Q: What surface of the target does this binder cover?

A: It covers a largely hydrophobic patch on the bacterial UPF0251 protein A3K03_05840, formed by two helices and neighbouring strands and loops, with several charged side chains alongside.

Q: The target sequence is: MARPKICRKVALNPTITVFKPRGVPACELDIVTLEMDELEAVRLADLKGLYHANAAEQMHISRTTFGRVLEGAHKKIANALLHGKALVFNMKTDKSKSREEPRPLKPSLPD

The starting 76-residue minibinder is: GETAFDKVLKYAEEIANKAKNDEVKKAAIRLFKNILKVIAKEEGDDEAFERILENLKDAGNVAAIAALLALLLSPS

This is the structural model for those sequences.
Amino acid sequence: MARPKICRKVALNPTITVFKPRGVPACELDIVTLEMDELEAVRLADLKGLYHANAAEQMHISRTTFGRVLEGAHKKIANALLHGKALVFNMKTDKSKSREEPRPLKPSLPD
Amino acid sequence: GETAFDKVLKYAEEIANKAKNDEVKKAAIRLFKNILKVIAKEEGDDEAFERILENLKDAGNVAAIAALLALLLSPS
Repeated sequence: MARPKICRKVALNPTITVFKPRGVPACELDIVTLEMDELEAVRLADLKGLYHANAAEQMHISRTTFGRVLEGAHKKIANALLHGKALVFNMKTDKSKSREEPRPLKPSLPD
Repeated sequence: GETAFDKVLKYAEEIANKAKNDEVKKAAIRLFKNILKVIAKEEGDDEAFERILENLKDAGNVAAIAALLALLLSPS
């Protein structure tokens, strides 16, 4: 069988693995995936150091939505570090947002 | 004494110091500090930070972190 040589991360932009415990095959690990909007939120807030309002403006979303996306990204990264999971970046184009949340559920209200 | 949190932060700084660009180094440190704040908020005990230190010291993770930083800070 030919072995797939994969992913030059720059040229193809497929999934990039960030954390993976040594000695455990990736197929045996739990996987945590960051989506493109989560990656962008991390890039703008943590890597470029923008205030959340400015970062949200660049992403064309509300500040509240930006905070939620960033918090989710941070929790995913933290979970992978704490529990030895593979952290994977989904670098493929998403179908961002023609729709948001198609879940028809009764809402749970905290207050 | 030196806490497990301090050990993780020092190791993250060692990884960041391998970057030749000061902007990349500062960004990496900021990212790690934000992640560590989340962990401290949710499960901030020494055992959690020792586990993180072990995971960061895994040679595969060092290479993956360097690749992440290079990708996200790429000027293109």

What is the evidence based on?

A: Structures and binding outcomes alike are computed, not measured. Each variant is compared with its parent, the best design so far. Mutations are always in the binder.

Q: Arg30 packs on target Asp46 and hydrogen-bonds to its backbone, Asp58 meets target Pro21 and Arg22, and Ile65 rests on target Phe19. What's the verdict on Arg30 to Leu, Asp58 to Leu and Ile65 to Asp?

A: Unfavourable, with weaker predicted binding and no reliable pose. Losing side-chain hydrogen bonds or putting a charge beside an aromatic ring could each contribute.

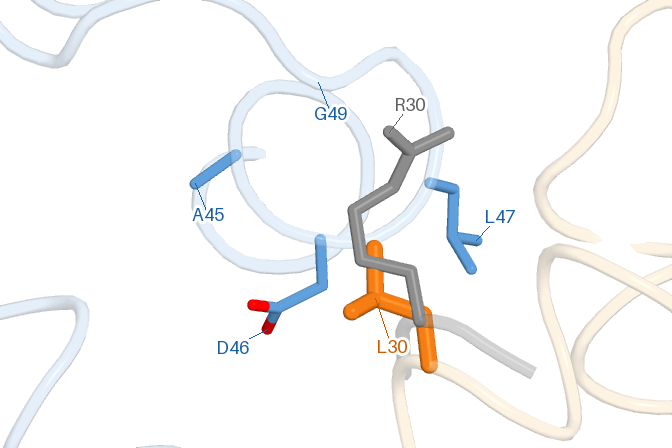
Arg30 to Leu near target Asp46 and Leu47, with the old side chain gray, the new one orange and the target blue. Throughout, dashed lines are the polar contacts of just the one model drawn; some don't hold up in repeat predictions, and the text doesn't count them.

Q: Leu31, in the binder's second helix, lies against target Asp46 and Leu47. How does Leu31 to Ser change affinity?

A: It is predicted to lower it sharply, leaving the binder's placement uncertain. Serine is probably too small and polar to replace leucine's packing.

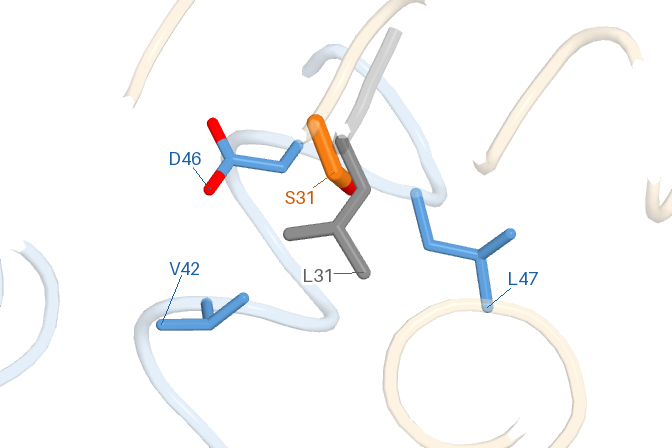
Leu31 to Ser near target Val42, Asp46 and Leu47.

Q: Leu31 and Asp58 have those same partners, while Ala67 has no steady one. Would Leu31 to Asp, Asp58 to Glu and Ala67 to Glu be worth keeping?

A: No, predicted binding declines steeply, and no dependable pose emerges. This fits a need for hydrophobicity at position 31, though the other mutations may contribute.

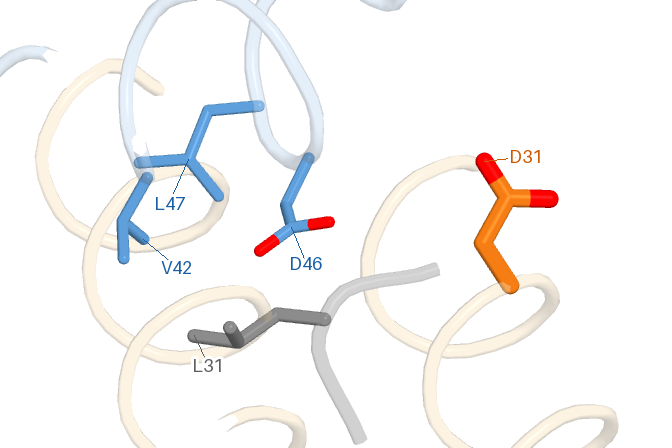
Leu31 to Asp, overlaid on the parent's pose, near target Val42, Asp46 and Leu47.

Q: Leu72, in the fourth helix, touches target Leu39 and Leu47. Does Leu72 to Met damage binding?

A: It doesn't; modelled binding is stable. Methionine keeps both partners and adds target Val42, but contacts with target Ala78 and Arg22 thin out elsewhere, perhaps offsetting that. Leucine stays.

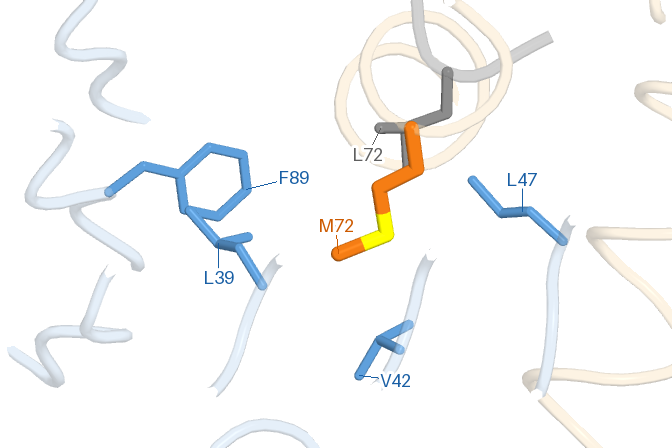
Leu72 to Met near target Leu39, Val42 and Leu47.

Q: Ile35 sits against target His74, Ile77 and Ala78. Ala48 grazes target Leu82, and Asn61 touches target Phe19 and hydrogen-bonds to the backbone of Lys20. Is Ile35 to Met with Ala48 to Thr and Asn61 to Tyr a gain, a loss or neutral?

A: A predicted loss, with no trustworthy pose. All three side chains grow, so crowding is plausible.

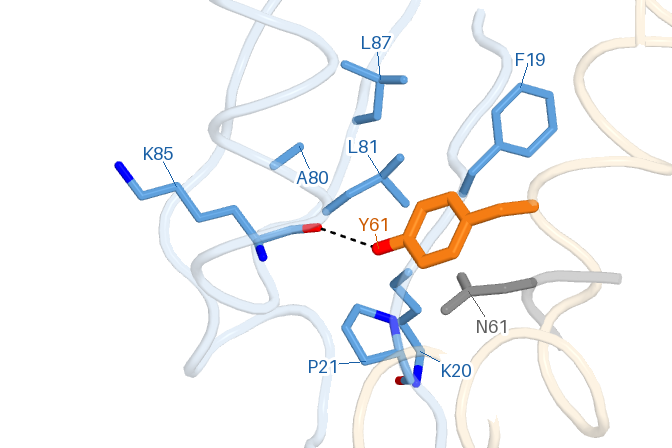
Asn61 to Tyr near target Phe19, Lys20 and Pro21.

Q: Glu42 brushes target Lys75, Asp58 holds target Pro21 and Arg22, and Ala64 touches target Val18. What do Glu42 to Gln, Asp58 to Pro and Ala64 to Phe do to affinity?

A: They leave predicted affinity about unchanged, so the parent stays. Gln42 still brushes its partner, Pro58 loses contact, and Phe64 reaches target Phe19, Lys20 and Leu81. The gains and losses may cancel.

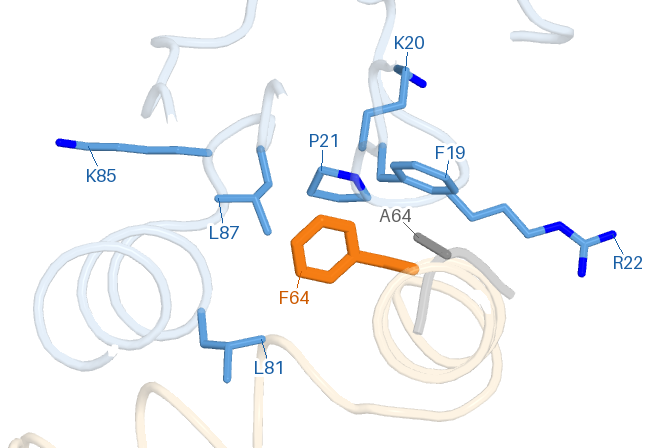
Ala64 to Phe, with the parent overlaid on the new pose, near target Phe19, Lys20 and Leu81.

Q: Asn34 hydrogen-bonds to target Asp46 and touches His74. Ile39 meets target Ala78, and Leu72 meets target Leu39 and Leu47. What's the verdict on Asn34 to His, Ile39 to Thr and Leu72 to Trp?

A: Unfavourable: computed binding weakens and the pose is unresolved. A disrupted hydrogen bond, reduced hydrophobic packing or tryptophan's bulk could be responsible.

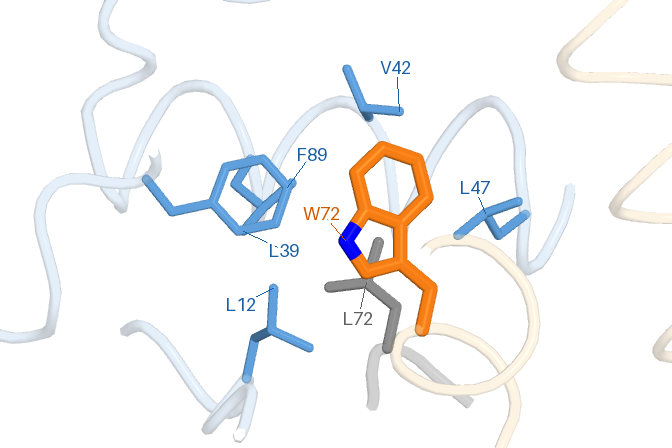
Leu72 to Trp near target Leu39, Val42 and Leu47.

Q: Ile39, Glu43 and Leu73 touch target Ala78, Leu82 and Leu47 respectively. How do Ile39 to Leu, Glu43 to Pro and Leu73 to Val change affinity?

A: They are expected to lower it. Proline might distort the loop after the second helix, but without a reliable pose the cause stays open.

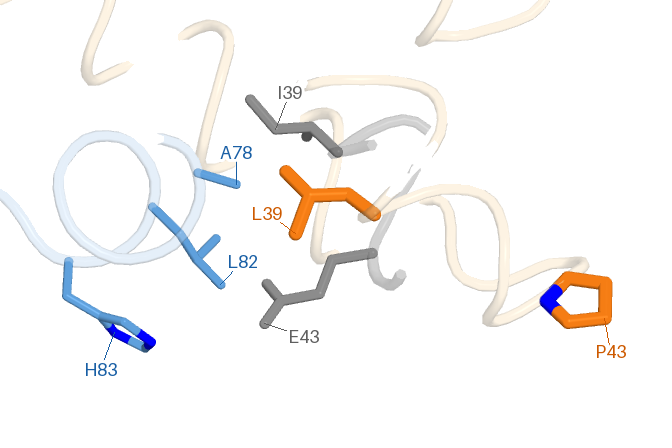
Ile39 to Leu and Glu43 to Pro near target Ala78, Leu82 and His83.

Q: Ile52, in the third helix, presses on target Leu81 and Leu82. Would Ile52 to Val be worth keeping?

A: Yes, predicted binding improves, and this becomes the parent. Valine keeps both partners, so the smaller branched side chain may simply fit more comfortably.

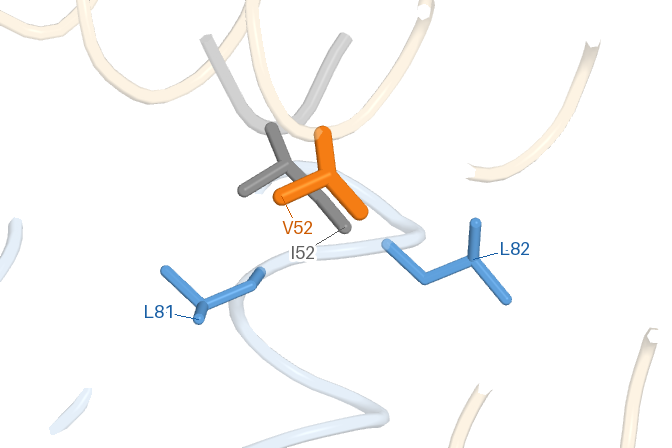
Ile52 to Val near target Leu81 and Leu82.

Q: Ser76, at the binder's tail, has no steady target contact. Does Ser76 to Gln damage binding?

A: It doesn't; computed binding holds level. Glutamine finds no lasting partner either, which probably explains it. Serine stays.

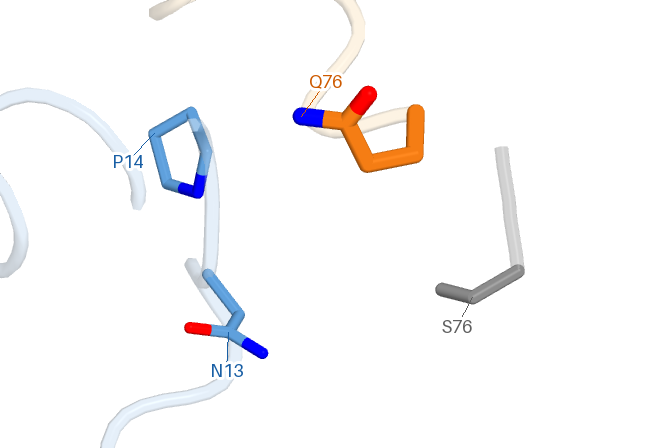
Ser76 to Gln, with the parent overlaid on the new pose, near target Asn13 and Pro14.

Q: In this parent, Leu69 in the fourth helix touches target Leu47. Is Leu69 to Gln a gain, a loss or neutral?

A: A predicted gain, and it is carried forward. Gln69 has no steady target contact, but binder Asn55, Leu56 and Ala67 pick up target Gly84, Phe19 and Phe89 respectively, while binder Leu68 leaves Phe89. The benefit may come from this repacking.

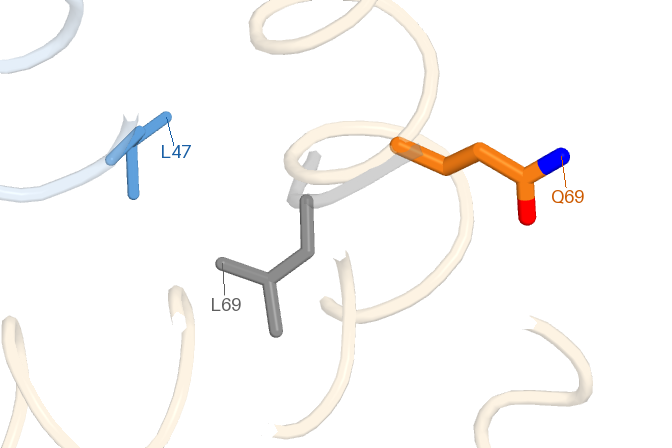
Leu69 to Gln near target Leu47.

Q: Ala27, in the second helix, also rests on target Leu47. Tell me what Ala27 to Gly does to affinity.

A: It raises predicted affinity and joins the parent. Glycine only skims target Asp46 and Leu47, while binder Leu31 and Val38 lose target Leu47 and His74 respectively. These contacts don't explain the gain.

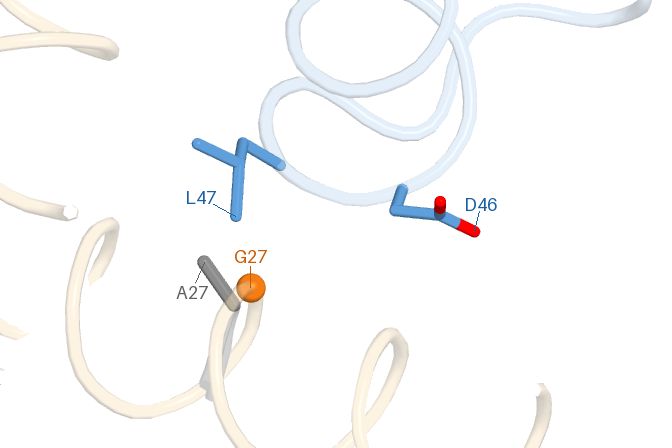
Ala27 to Gly near target Asp46 and Leu47.

Q: Leu73 now lacks a steady target partner. What's the verdict on Leu73 to Val alone?

A: Neutral, with predicted binding essentially unchanged. Valine makes no lasting contact either, so little seems at stake here. Leucine stays.

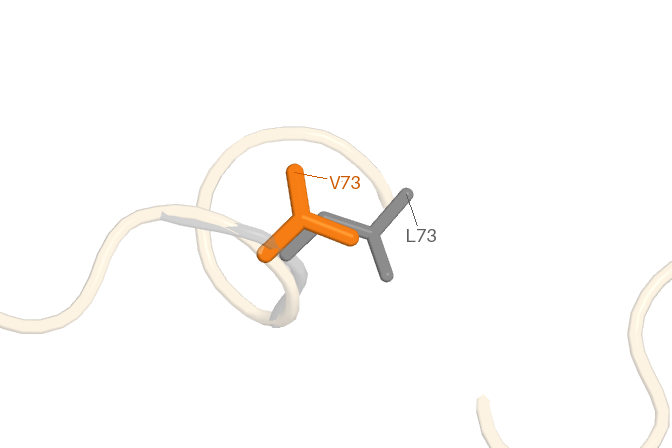
Leu73 to Val, with no target residue close enough to draw.

Q: Lys37 has no steady contact, Asp58 hydrogen-bonds with target Arg22, and Gly60 grazes that arginine. How do Lys37 to Arg, Asp58 to Glu and Gly60 to Leu change affinity?

A: They are expected to leave it about the same. Arg37 stays unengaged, Glu58 bonds to target Arg22 through its backbone, Leu60 leans on that arginine, and binder Glu42 gains a salt bridge to target Lys75. The added contacts bring no clear benefit, so the parent stays.

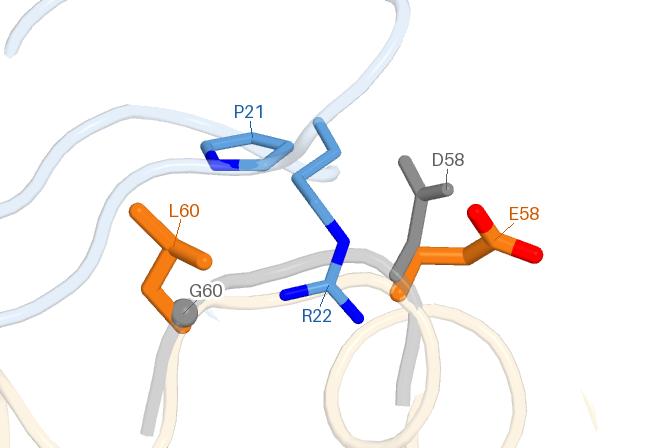
Asp58 to Glu and Gly60 to Leu near target Pro21 and Arg22.

Q: Glu43, in a loop, lies on target Leu82. Would Glu43 to Leu be worth keeping?

A: Not especially; modelled binding barely changes, and it isn't kept. Leucine touches the same residue, suggesting that glutamate's carbon stem already suffices.

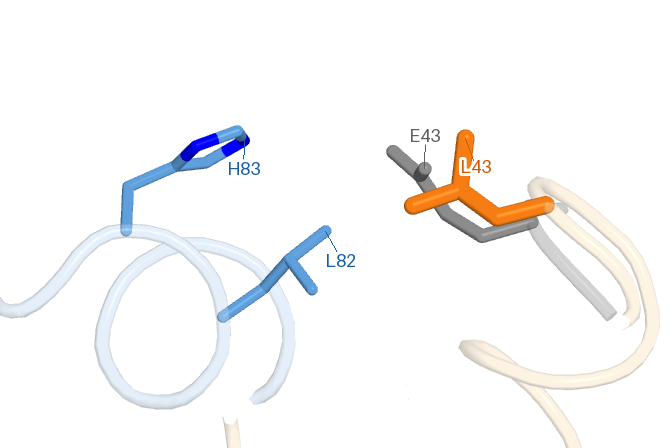
Glu43 to Leu near target Leu82 and His83.

Q: Ala48, in the third helix, only just reaches target Leu82. Does Ala48 to Phe damage binding?

A: It does; predicted binding suffers badly. The ring settles on Leu82, but the pose shifts, and binder Ala59, Ala67 and Leu71 lose target Phe19, Val18 and Arg43 respectively. Its bulk probably levers the binder out of position.

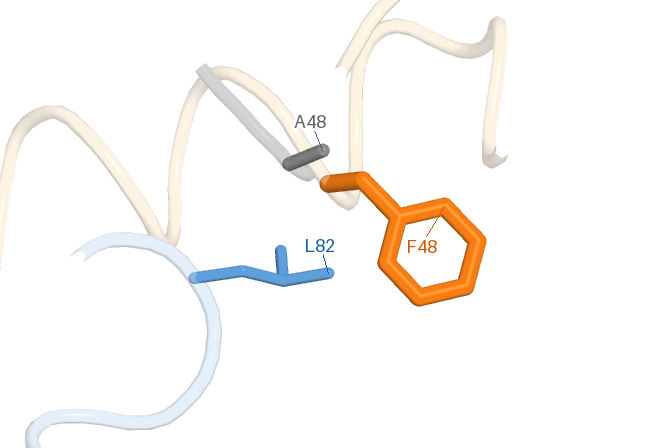
Ala48 to Phe near target Leu82.

Q: Phe32 has no steady contact, Ile35 meets target His74, Ile77 and Ala78, and Ser76 now hydrogen-bonds to target Arg43. Is Phe32 to Met with Ile35 to Val and Ser76 to Gln a gain, a loss or neutral?

A: A predicted gain, and all three are kept. Met32 reaches target Leu81, and Val35 retains isoleucine's partners. Gln76 lies against target Met36, Glu40 and Met91, with hydrogen bonds to Glu40 and Lys92. Binder Leu31 and Pro75 also gain target Ile77 and Arg43 respectively, while binder Glu43 leaves target Leu82. The fit may be closer overall, but no single mutation earns the credit, and Gln76 alone is neutral in an earlier parent.

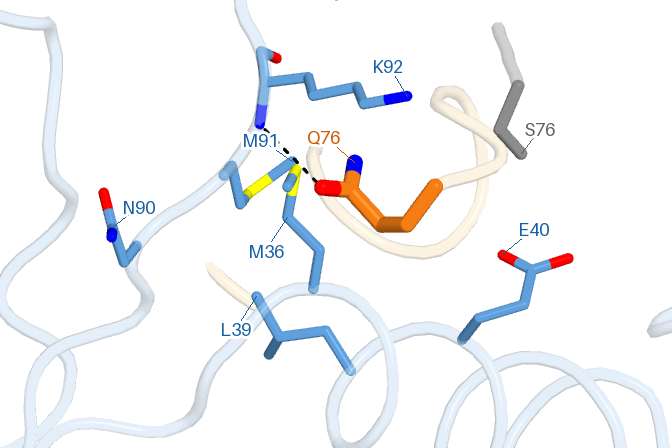
Ser76 to Gln, with the parent overlaid on the new pose, near target Met36, Glu40, Met91 and Lys92.

Q: Pro75, in the tail, now rests on target Arg43. Tell me what Pro75 to Leu does to affinity.

A: It lowers predicted affinity greatly. Leucine finds no steady partner and the pose shifts: binder Leu31 loses target Ile77, and binder Leu56 loses target Phe19 and Leu81. Proline's rigidity probably helps position the tail.

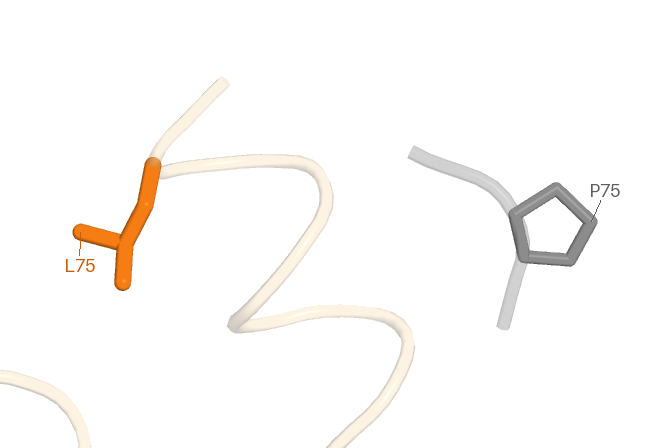
Pro75 to Leu, with the parent overlaid on the new pose and no target residue close enough to draw.

Q: Which design comes out best?

A: The one combining Ala27 to Gly, Phe32 to Met, Ile35 to Val, Ile52 to Val, Leu69 to Gln and Ser76 to Gln. Its predicted binding is far better than the starting design's, with a confidently modelled interface.

Its sequence is: GETAFDKVLKYAEEIANKAKNDEVKKGAIRLMKNVLKVIAKEEGDDEAFERVLENLKDAGNVAAIAALQALLLSPQ

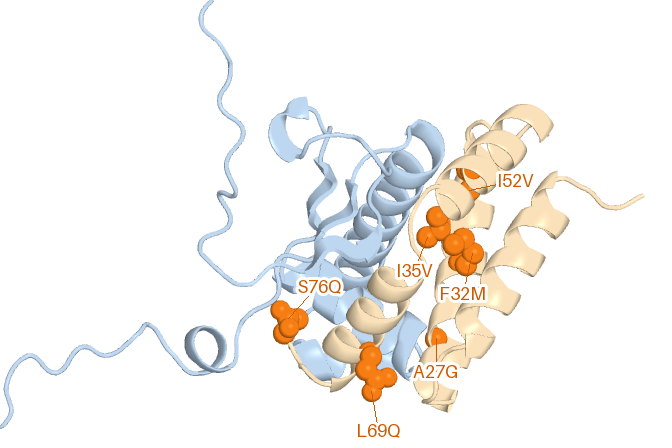
The final complex, with the target pale blue, the binder pale orange and side chains that differ from the start as orange spheres.

Q: What does this target want from a binder?

A: The predictions favour modestly sized hydrophobic side chains against its helices: Leu31 on target Val42, Asp46 and Ile77, Val35 on target His74, Ile77 and Ala78, and Val52 on target Leu81 and Leu82. Binder Leu56, Ala64, Ala67 and Leu71 extend the packing over the target's strands. Binder Arg30, Asn34, Arg51, Asn55 and Asp58 supply hydrogen bonds, though none is tested alone. At the tail, the favoured design sets Pro75 on target Arg43 and polar Gln76 beside target Glu40.

The predictions disfavour small polar or acidic residues at binder position 31, a bulky ring at 48 and leucine in place of Pro75. They tend to reward fit over size, with smaller side chains preferred at 27 and 52, and glutamine over leucine at 69.